# Interface contacts of a minibinder on the strand surface of a DUF2470 domain-containing protein

## The surface being covered

The target was a DUF2470 domain-containing protein from Thiohalobacter, and the binder was an 80-residue minibinder. The binder covered a patch of neighboring strands and the loop joining two of them. This patch is chemically mixed: an acidic stretch lies on one side, arginines and exposed strand backbone lie on the other, and a few greasy side chains sit between them.

Target sequence: MSQTQTDTDFLAAEEKARMIEHMNEDHADAVLNYVHAFLGVQAATAARLLDIDRDAMSVEYHTDQGRVLGRIPFTEPLTGKAQIRPVLVEMAKVARQRLGLAVPAPH

Starting binder sequence: MTEIERLRRRLEEATDPEERAFLEAQIALFERMERDGLTDEAIEEFYYIGRTYAKSYEWYRDFIDSVVAFSEELQRRRAQ

Predicted structure:
């Protein structure tokens, strides 16, 4: 998936595209959890990450009424690319906690 | 006021050719979404507009907010 190439972006387009692809291919359940937990759309049955910018994730999600776009803001604007992965990981954890899903407790 | 009406009002006042092209591209996308829904073609056009017509981060952010708001508006119409 192509990324925005304007001065508006703090990530190289190729790096952003790989991150988005990884989230959608390997962590689709986390993306759906973000929609359930942060947008409150419990009726969503599938979701995809479309873009990440300084302020938010942009997602699409699917309900029985159709496909919808949503925007999930970060708690604070991101200041650089090093923050993105840790923030997404933390949000995934918070989403699972809010939804009452199992949090792995390996030893 | 609908998102298309909001964009048309902005277009009426815009004088910068790049801003006008950006607003026109957004209106065309929204008319397609209103007619056909959020299709794969609409999503491809969404990416194209963001890459091609948004000349600053502020323009890009405003565009994303507008598309999301319009998508939510269309969903509300379907739920009614």
């Amino acid at each position: 998936m192509s990324q925005t190439q304007t001065d508006t972006d703090f990530l190289a387009a190729e790096e952003k595209a790989r991150m988005i692809e990884h989230m959608n291919e390997d962590h689709a359940d986390a993306v759906l959890n973000y929609v359930h937990a942060f947008l409150g759309v419990q009726a969503a049955t599938a979701a995809r990450l479309l873009d990440i910018d300084r302020d938010a994730m942009s997602v699409e999600y699917h309900t029985d009424q159709g496909r919808v776009l949503g925007r999930i803001p970060f708690t604070e604007p991101l200041t650089g690319k090093a923050q993105i992965r840790p923030v997404l990981v933390e949000m995934a954890k918070v989403a699972r906690q809010r939804l009452g899903l199992a949090v792995p407790a390996p030893h | 006021m609908t998102e298309i009406e909001r964009l048309r009002r902005r277009l009426e006042e815009a004088t910068d050719p790049e801003e006008r092209a950006f607003l026109e591209a957004q209106i065309a996308l929204f008319e397609r979404m209103e007619r056909d829904g959020l299709t794969d073609e609409a999503i491809e056009e969404f990416y194209y507009i963001g890459r091609t017509y948004a000349k600053s981060y502020e323009w890009y952010r405003d565009f994303i907010d507008s598309v999301v708001a319009f998508s939510e508006e269309l969903q509300r119409r379907r739920a009614q």

No laboratory measurement stands behind this report; the structures and the effects on binding were all computed.

In the starting model, two binder helices and the loop before them made the contacts. Binder L38, in the loop, lay against target R67, V68 and L69. On helix 3, binder D40 formed a salt bridge with target R67, while F46 and Y47 covered target L50. On helix 4, binder Y57, Y60 and R61 faced target D51, D53 and D55. Farther along that helix, I64 and D65 met target R71, V67, V68 and S71 met the strand around L69, and Q75 reached T63 and V68. Each step below tested one or more swaps on the parent, meaning the best design so far.

## The acidic strand and the R67–L69 strand

Step 1 was Y57→E, near the start of helix 4. The parent's tyrosine hydrogen-bonded to target D53 and D55, packed on D53 and R54, and also hydrogen-bonded to the backbone of R54 and D55. Y57→E, applied to this binder, was predicted to yield a looser binder of the target, so the parent was kept. The glutamate made only slight contact with target Q5 and T6. The likely reason is that an acid is a poor replacement for an aromatic side chain beside target aspartates.

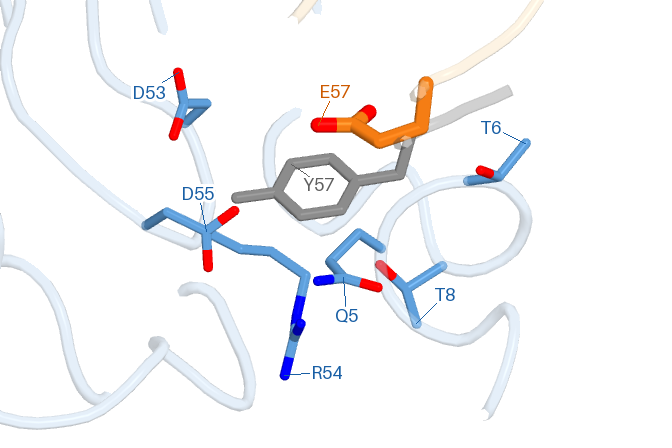
Close-up of Y57→E, with the old binder side chain in gray, the new one in orange, and target residues including D53, R54 and D55 in blue. In every panel, a dashed line is a polar contact in that particular model; a bond that most other predictions lack is treated as absent in the text.

Step 2 moved to the loop with L38→K. Binder L38 packed on target R67, V68 and L69, and its own backbone hydrogen-bonded to R67. Introducing L38→K was predicted to lower binding to the target by a wide margin, and the parent stayed in place. The model gave no reliable placement for K38, so its contacts cannot be described. A plausible cause is the loss of a greasy side chain where the binder covered V68 and L69.

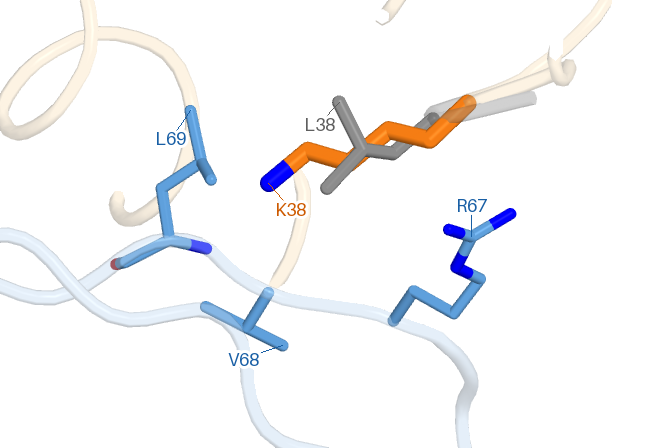
Close-up of L38→K laid onto the earlier design's pose, with target R67, V68 and L69.

Step 3 tried L38→Q at the same loop position, again replacing the leucine that lay over target R67, V68 and L69. With L38→Q in place, the parent was predicted to remain by far the better binder of the target, and it was carried forward. Q38 also lacked a dependable placement. Glutamine is uncharged, so lysine's charge is unlikely to be the whole story; both replacements are polar, which probably suits this greasy contact badly.

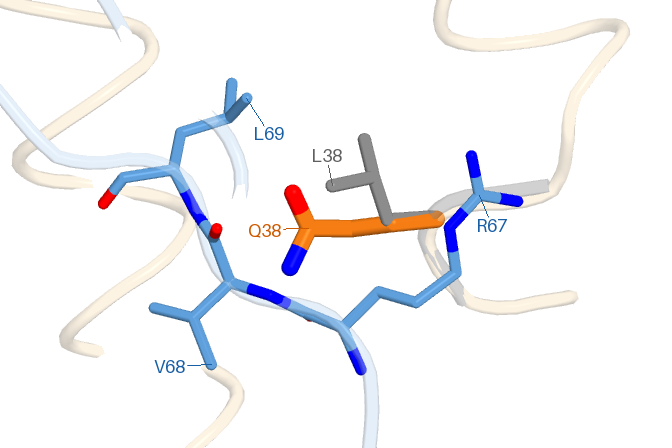
Close-up of L38→Q laid onto the earlier design's pose, with target R67, V68 and L69.

Step 4 returned to helix 4 with Y57→T. The residue at stake was the same tyrosine, with its hydrogen bonds to target D53 and D55 and its packing on D53 and R54. Swapping in Y57→T was predicted to leave a weaker binder of the target, and the parent did not change. T57 held no lasting contact with the target, and the binder's modelled position shifted. Threonine is probably too small to replace what the tyrosine covered.

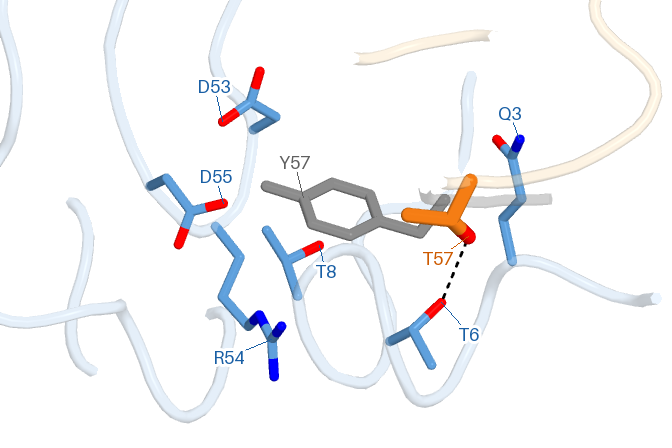
Close-up of Y57→T, with target residues including D53, R54 and D55.

## The L69 backbone and the far end of helix 4

Step 5 was S71→N, in the second half of helix 4. Binder S71 packed on target L69 and hydrogen-bonded to that residue's backbone. The predicted affinity flag for S71→N was down, and strongly so; the parent was retained. N71 kept the hydrogen bond to the L69 backbone and packed on both V68 and L69, so the listed contacts do not explain the drop. Asparagine is larger than serine, and a tight fit here is one possible cause.

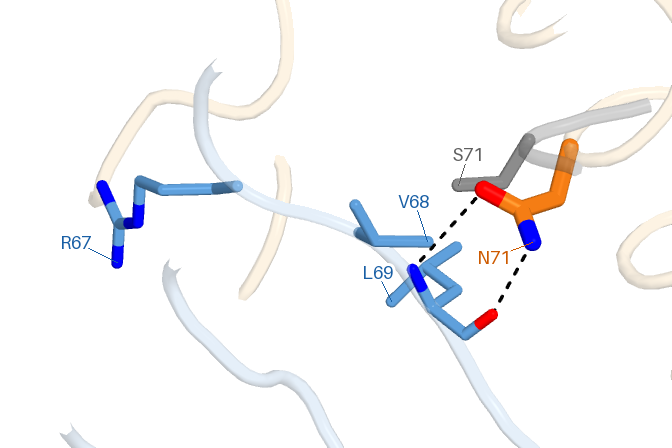
Close-up of S71→N, with target R67, V68 and L69.

Step 6 was R78→Y, near the end of helix 4, where the arginine made only slight contact with target Q65. R78→Y, applied to this binder, was predicted to yield a looser binder of the target, leaving the parent as it was. Y78 packed on Q65 more fully than the arginine had. The contacts therefore offer no explanation, and the step shows that extra local packing need not bring a predicted gain.

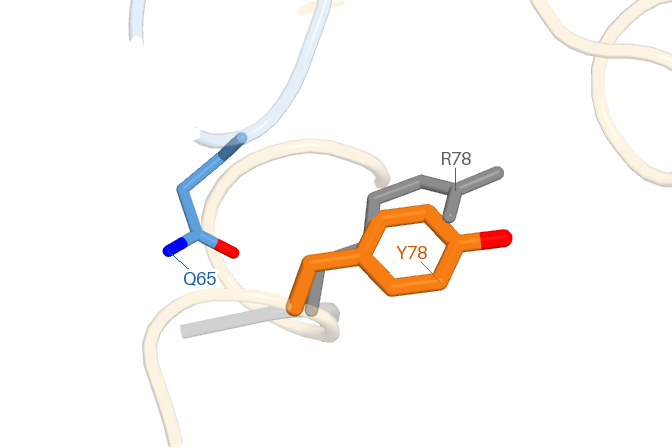
Close-up of R78→Y, with target Q65.

## Helix 3 and the start of helix 4

Step 7 combined three swaps: Y47→Q on helix 3, S56→Y in the loop before helix 4, and Y57→E at the start of that helix. Binder Y47 packed on target L50 and hydrogen-bonded to its backbone. S56 had no lasting target contact, and Y57 made the contacts with D53, R54 and D55 already described. Introducing Y47→Q, S56→Y and Y57→E together was predicted to raise binding to the target, and the triple variant became the new parent.

Q47 kept the hydrogen bond to the target's L50 backbone but lost the packing on L50. Y56 packed on target Q3, T4 and Q5, and its backbone hydrogen-bonded to T6. E57 packed on T4, and the two residues' backbones hydrogen-bonded; binder K55 made a similar backbone link to T6. These new contacts with the target's N-terminal segment may have offset what Y57 gave up. Since Y57→E alone had been predicted to weaken binding, the gain depended on its companions, but the step does not show which one mattered.

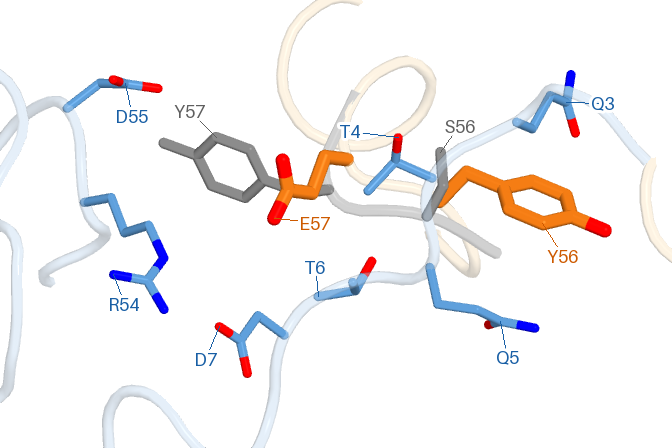
Close-up of Y57→E and S56→Y, with target residues including Q3, T4, Q5 and T6.

## The middle and end of helix 4

Step 8 was S71→V, at the serine that packed on target L69 and hydrogen-bonded to its backbone. If S71→V went ahead, the parent was predicted to be much the better binder of the target, so it was kept. V71 packed on V68 and L69 but no longer made the hydrogen bond. The backbone links from K55 to T6 and from E57 to T4 also disappeared, as did V67's packing on L69. Valine's nonpolar side chain cannot replace serine's hydrogen bond, although step 5 showed that keeping this bond was not enough by itself.

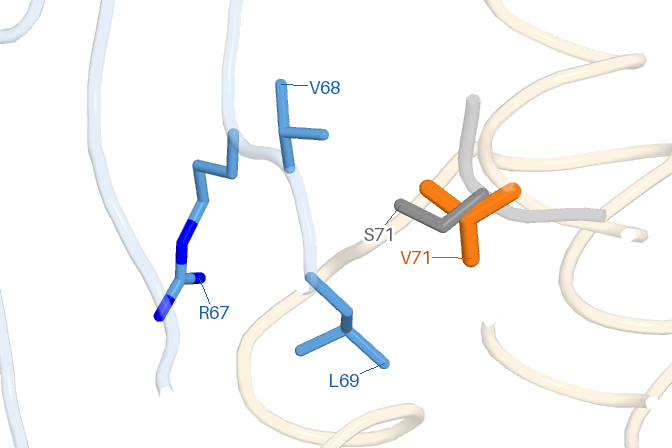
Close-up of S71→V, with target R67, V68 and L69.

Step 9 was E72→Q, the next residue along, where the glutamate made only slight contact with target V68 and L69. Swapping in E72→Q was predicted to leave a stronger binder of the target, and this variant became the parent. Q72 packed on V68 and hydrogen-bonded to the backbone of L69. Meanwhile, Y56's packing on Q5 and E57's backbone link to T4 were lost. Glutamine stays polar without carrying a charge, which may suit exposed strand backbone better than glutamate does.

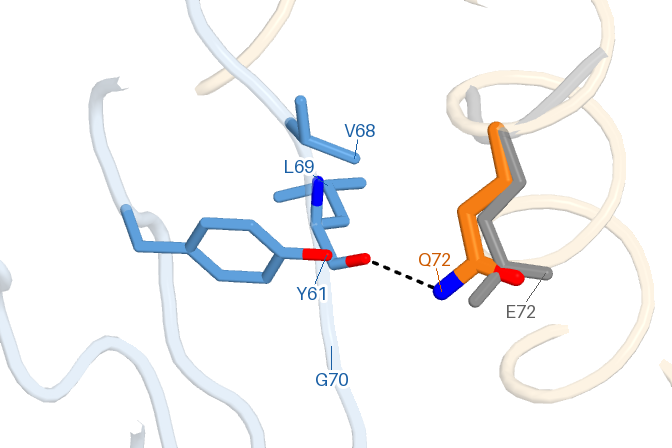
Close-up of E72→Q, with target Y61, V68, L69 and G70.

## From D53 to Q65

Step 10 was Y60→E, on the part of helix 4 facing the acidic strand. Binder Y60 hydrogen-bonded to target D51 and D53 and packed on D53. The predicted affinity flag for Y60→E was down, and the parent was left unchanged. E60 had no stable contact with the target. V67 stopped packing on L69, while A79 began to pack on Q65. A negative side chain is probably unwelcome beside two aspartates.

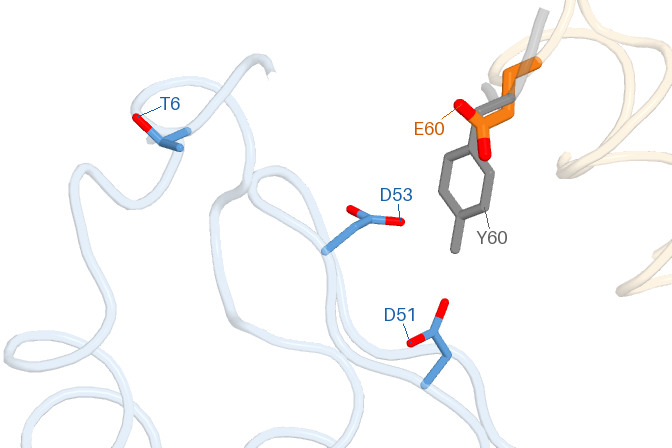
Close-up of Y60→E, with target T6, D51 and D53.

Step 11 was A79→G, next to the binder's last residue, where the alanine made slight contact with target Q65. A79→G, applied to this binder, was predicted to yield a binder of the target equivalent to the parent, which was retained. G79 had no lasting target contact. So little contact was at stake that its loss probably cost little.

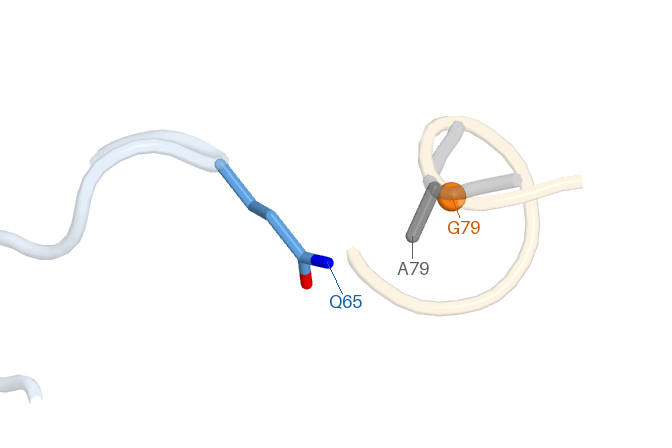
Close-up of A79→G, with target Q65.

Step 12 was R61→H on helix 4, where the arginine formed a salt bridge with target D55. Introducing R61→H was predicted to lower binding to the target, and the parent stayed. H61 hydrogen-bonded to D55 and packed on it, and A79 again packed on Q65. Histidine is usually less positively charged than arginine, so it was probably a weaker partner for the aspartate.

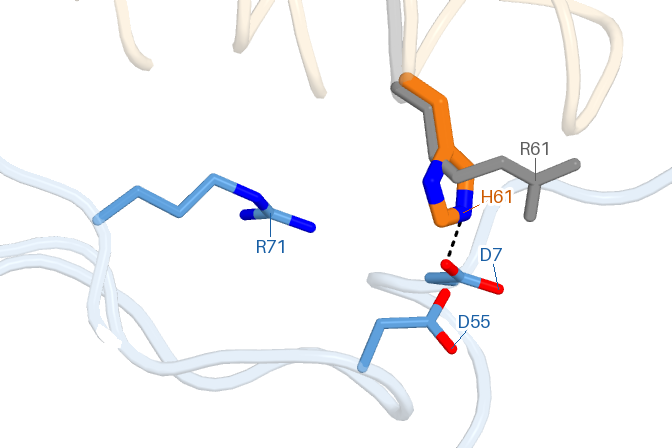
Close-up of R61→H, with target D7, D55 and R71.

## L69 and the acidic strand

Step 13 was V67→A, in the middle of helix 4, where the valine packed on target L69. If V67→A went ahead, the parent was predicted to be outperformed as a binder of the target, and the alanine variant took its place. A67 made only slight contact with L69, and a salt bridge between binder E57 and target R54 was lost. The contacts do not account for the gain; an easier fit for the smaller side chain is possible but not shown.

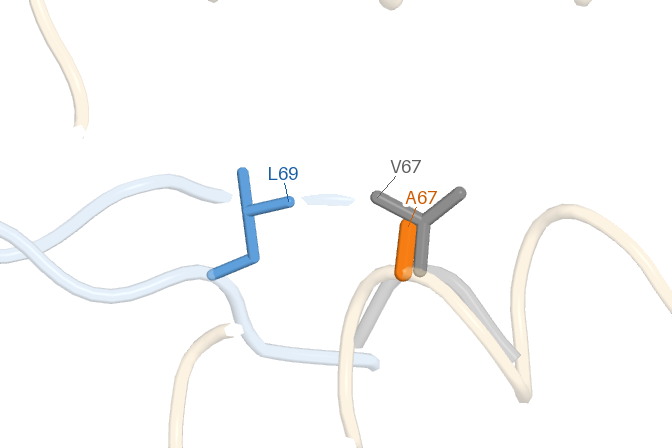
Close-up of V67→A, with target L69.

Step 14 tested Y60→E again, now on the new parent, where Y60 still hydrogen-bonded to target D51 and D53 and packed on D53. Swapping in Y60→E was predicted to leave a weaker binder of the target, so the parent was kept. E60 now sat close to both aspartates, and repulsion between like charges is the likely reason.

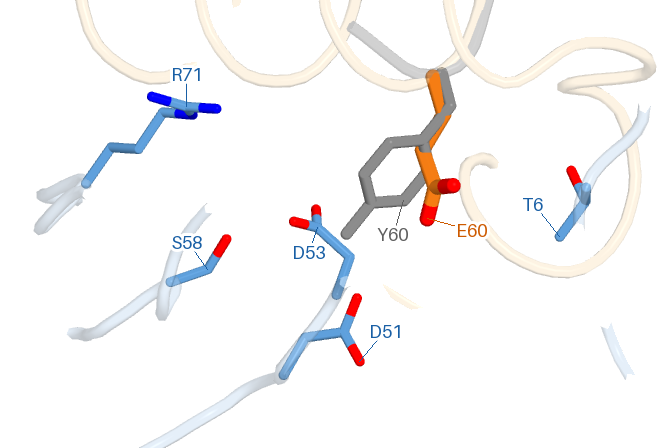
Close-up of Y60→E, with target residues including D51 and D53.

## Both helices together

Step 15 combined D40→L on helix 3 with I64→P and Q75→D on helix 4. Binder D40 formed a salt bridge with target R67, I64 packed on R71, and Q75 packed on Q65 and V68. The predicted affinity flag for the three swaps was down by a large amount, and the parent was carried on. None of the new residues had a trustworthy placement. Leucine cannot form D40's salt bridge, which may have contributed, but the step does not separate the three effects.

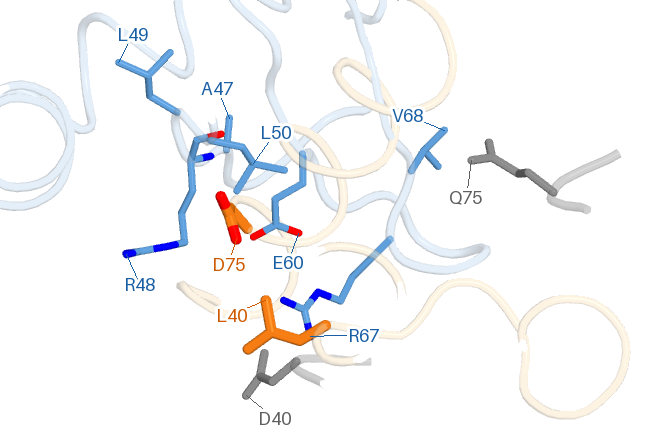
Close-up of Q75→D and D40→L laid onto the earlier design's pose, with target residues including R67 and V68.

Step 16 combined F46→Y on helix 3 with R61→W and V68→I on helix 4. Binder F46 packed on target L50 and L69, R61 now lay close to the like-charged R71, and V68 packed on L69 and G70. F46→Y, R61→W and V68→I, applied together to this binder, were predicted to yield a looser binder of the target, and the parent remained.

Y46 kept only L69, W61 packed on D55 and R71, and I68 packed on L69, G70 and R71. Nearby, S71, Q75 and A79 gained contacts with V68, T63 and Q65, respectively. However, Y60 lost its hydrogen bond to D51 and its packing on D53, and I64 came off R71. Those losses may outweigh the gains, but no single swap can be blamed.

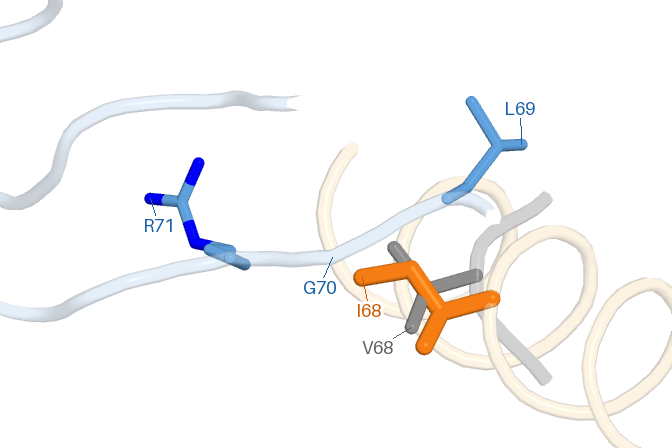
Close-up of V68→I, with target L69, G70 and R71.

## The best design

The best design was the parent set at step 13. It carried Y47→Q, S56→Y, Y57→E, E72→Q and V67→A, and was predicted to bind far better than the starting design.

Final binder sequence: MTEIERLRRRLEEATDPEERAFLEAQIALFERMERDGLTDEAIEEFQYIGRTYAKYEEWYRDFIDSAVAFSQELQRRRAQ

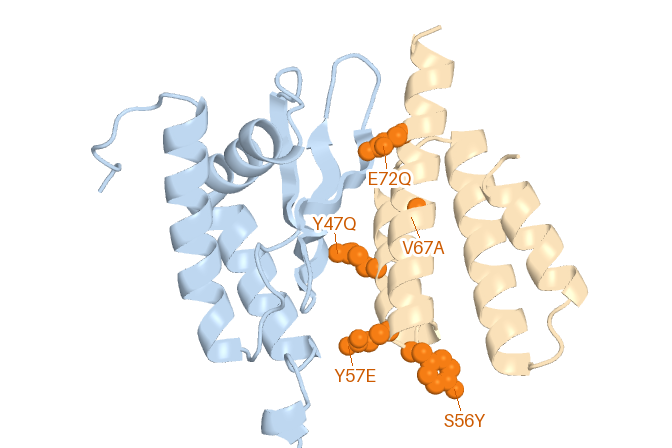
The whole final complex, with the target in pale blue, the binder in pale orange, and the side chains that differ from the start as orange spheres.

## What this target wants from a binder

The predictions favored a greasy residue at binder position 38, over target R67, V68 and L69; both polar replacements for leucine were predicted to be much worse. On helix 3, the final model kept D40 paired with target R67, F46 on L50 and L69, and Q47 bonded to the L50 backbone. D40 and F46 were changed only in groups, so their individual importance remains uncertain.

On helix 4, the predictions favored tyrosine at position 60, facing target D51 and D53, and counted against glutamate there on two different parents. They favored a small polar residue at position 71, beside L69: asparagine kept the hydrogen bond and valine kept the packing, yet both fared far worse than serine. Glutamine at 72 and alanine at 67 were each favored alone. At 61, histidine was predicted to be worse than arginine, while tryptophan was tried only in a group. Arginine was preferred to tyrosine at 78, and position 79 tolerated glycine.

Position 57 depended on its surroundings. Replacing its tyrosine alone was predicted to hurt, yet glutamate was accepted alongside Y47→Q and S56→Y. The contacts with the target's N-terminal segment seen at that step were not among the final model's main contacts, so they are a weak basis for design.

Overall, the predictions favored matching each part of the surface: greasy cover near V68 and L69, small or uncharged polar groups along the L69 backbone, and an uncharged aromatic beside D51 and D53. They advised against acids facing those aspartates, polar residues at 38, and judging a swap by its added contacts alone.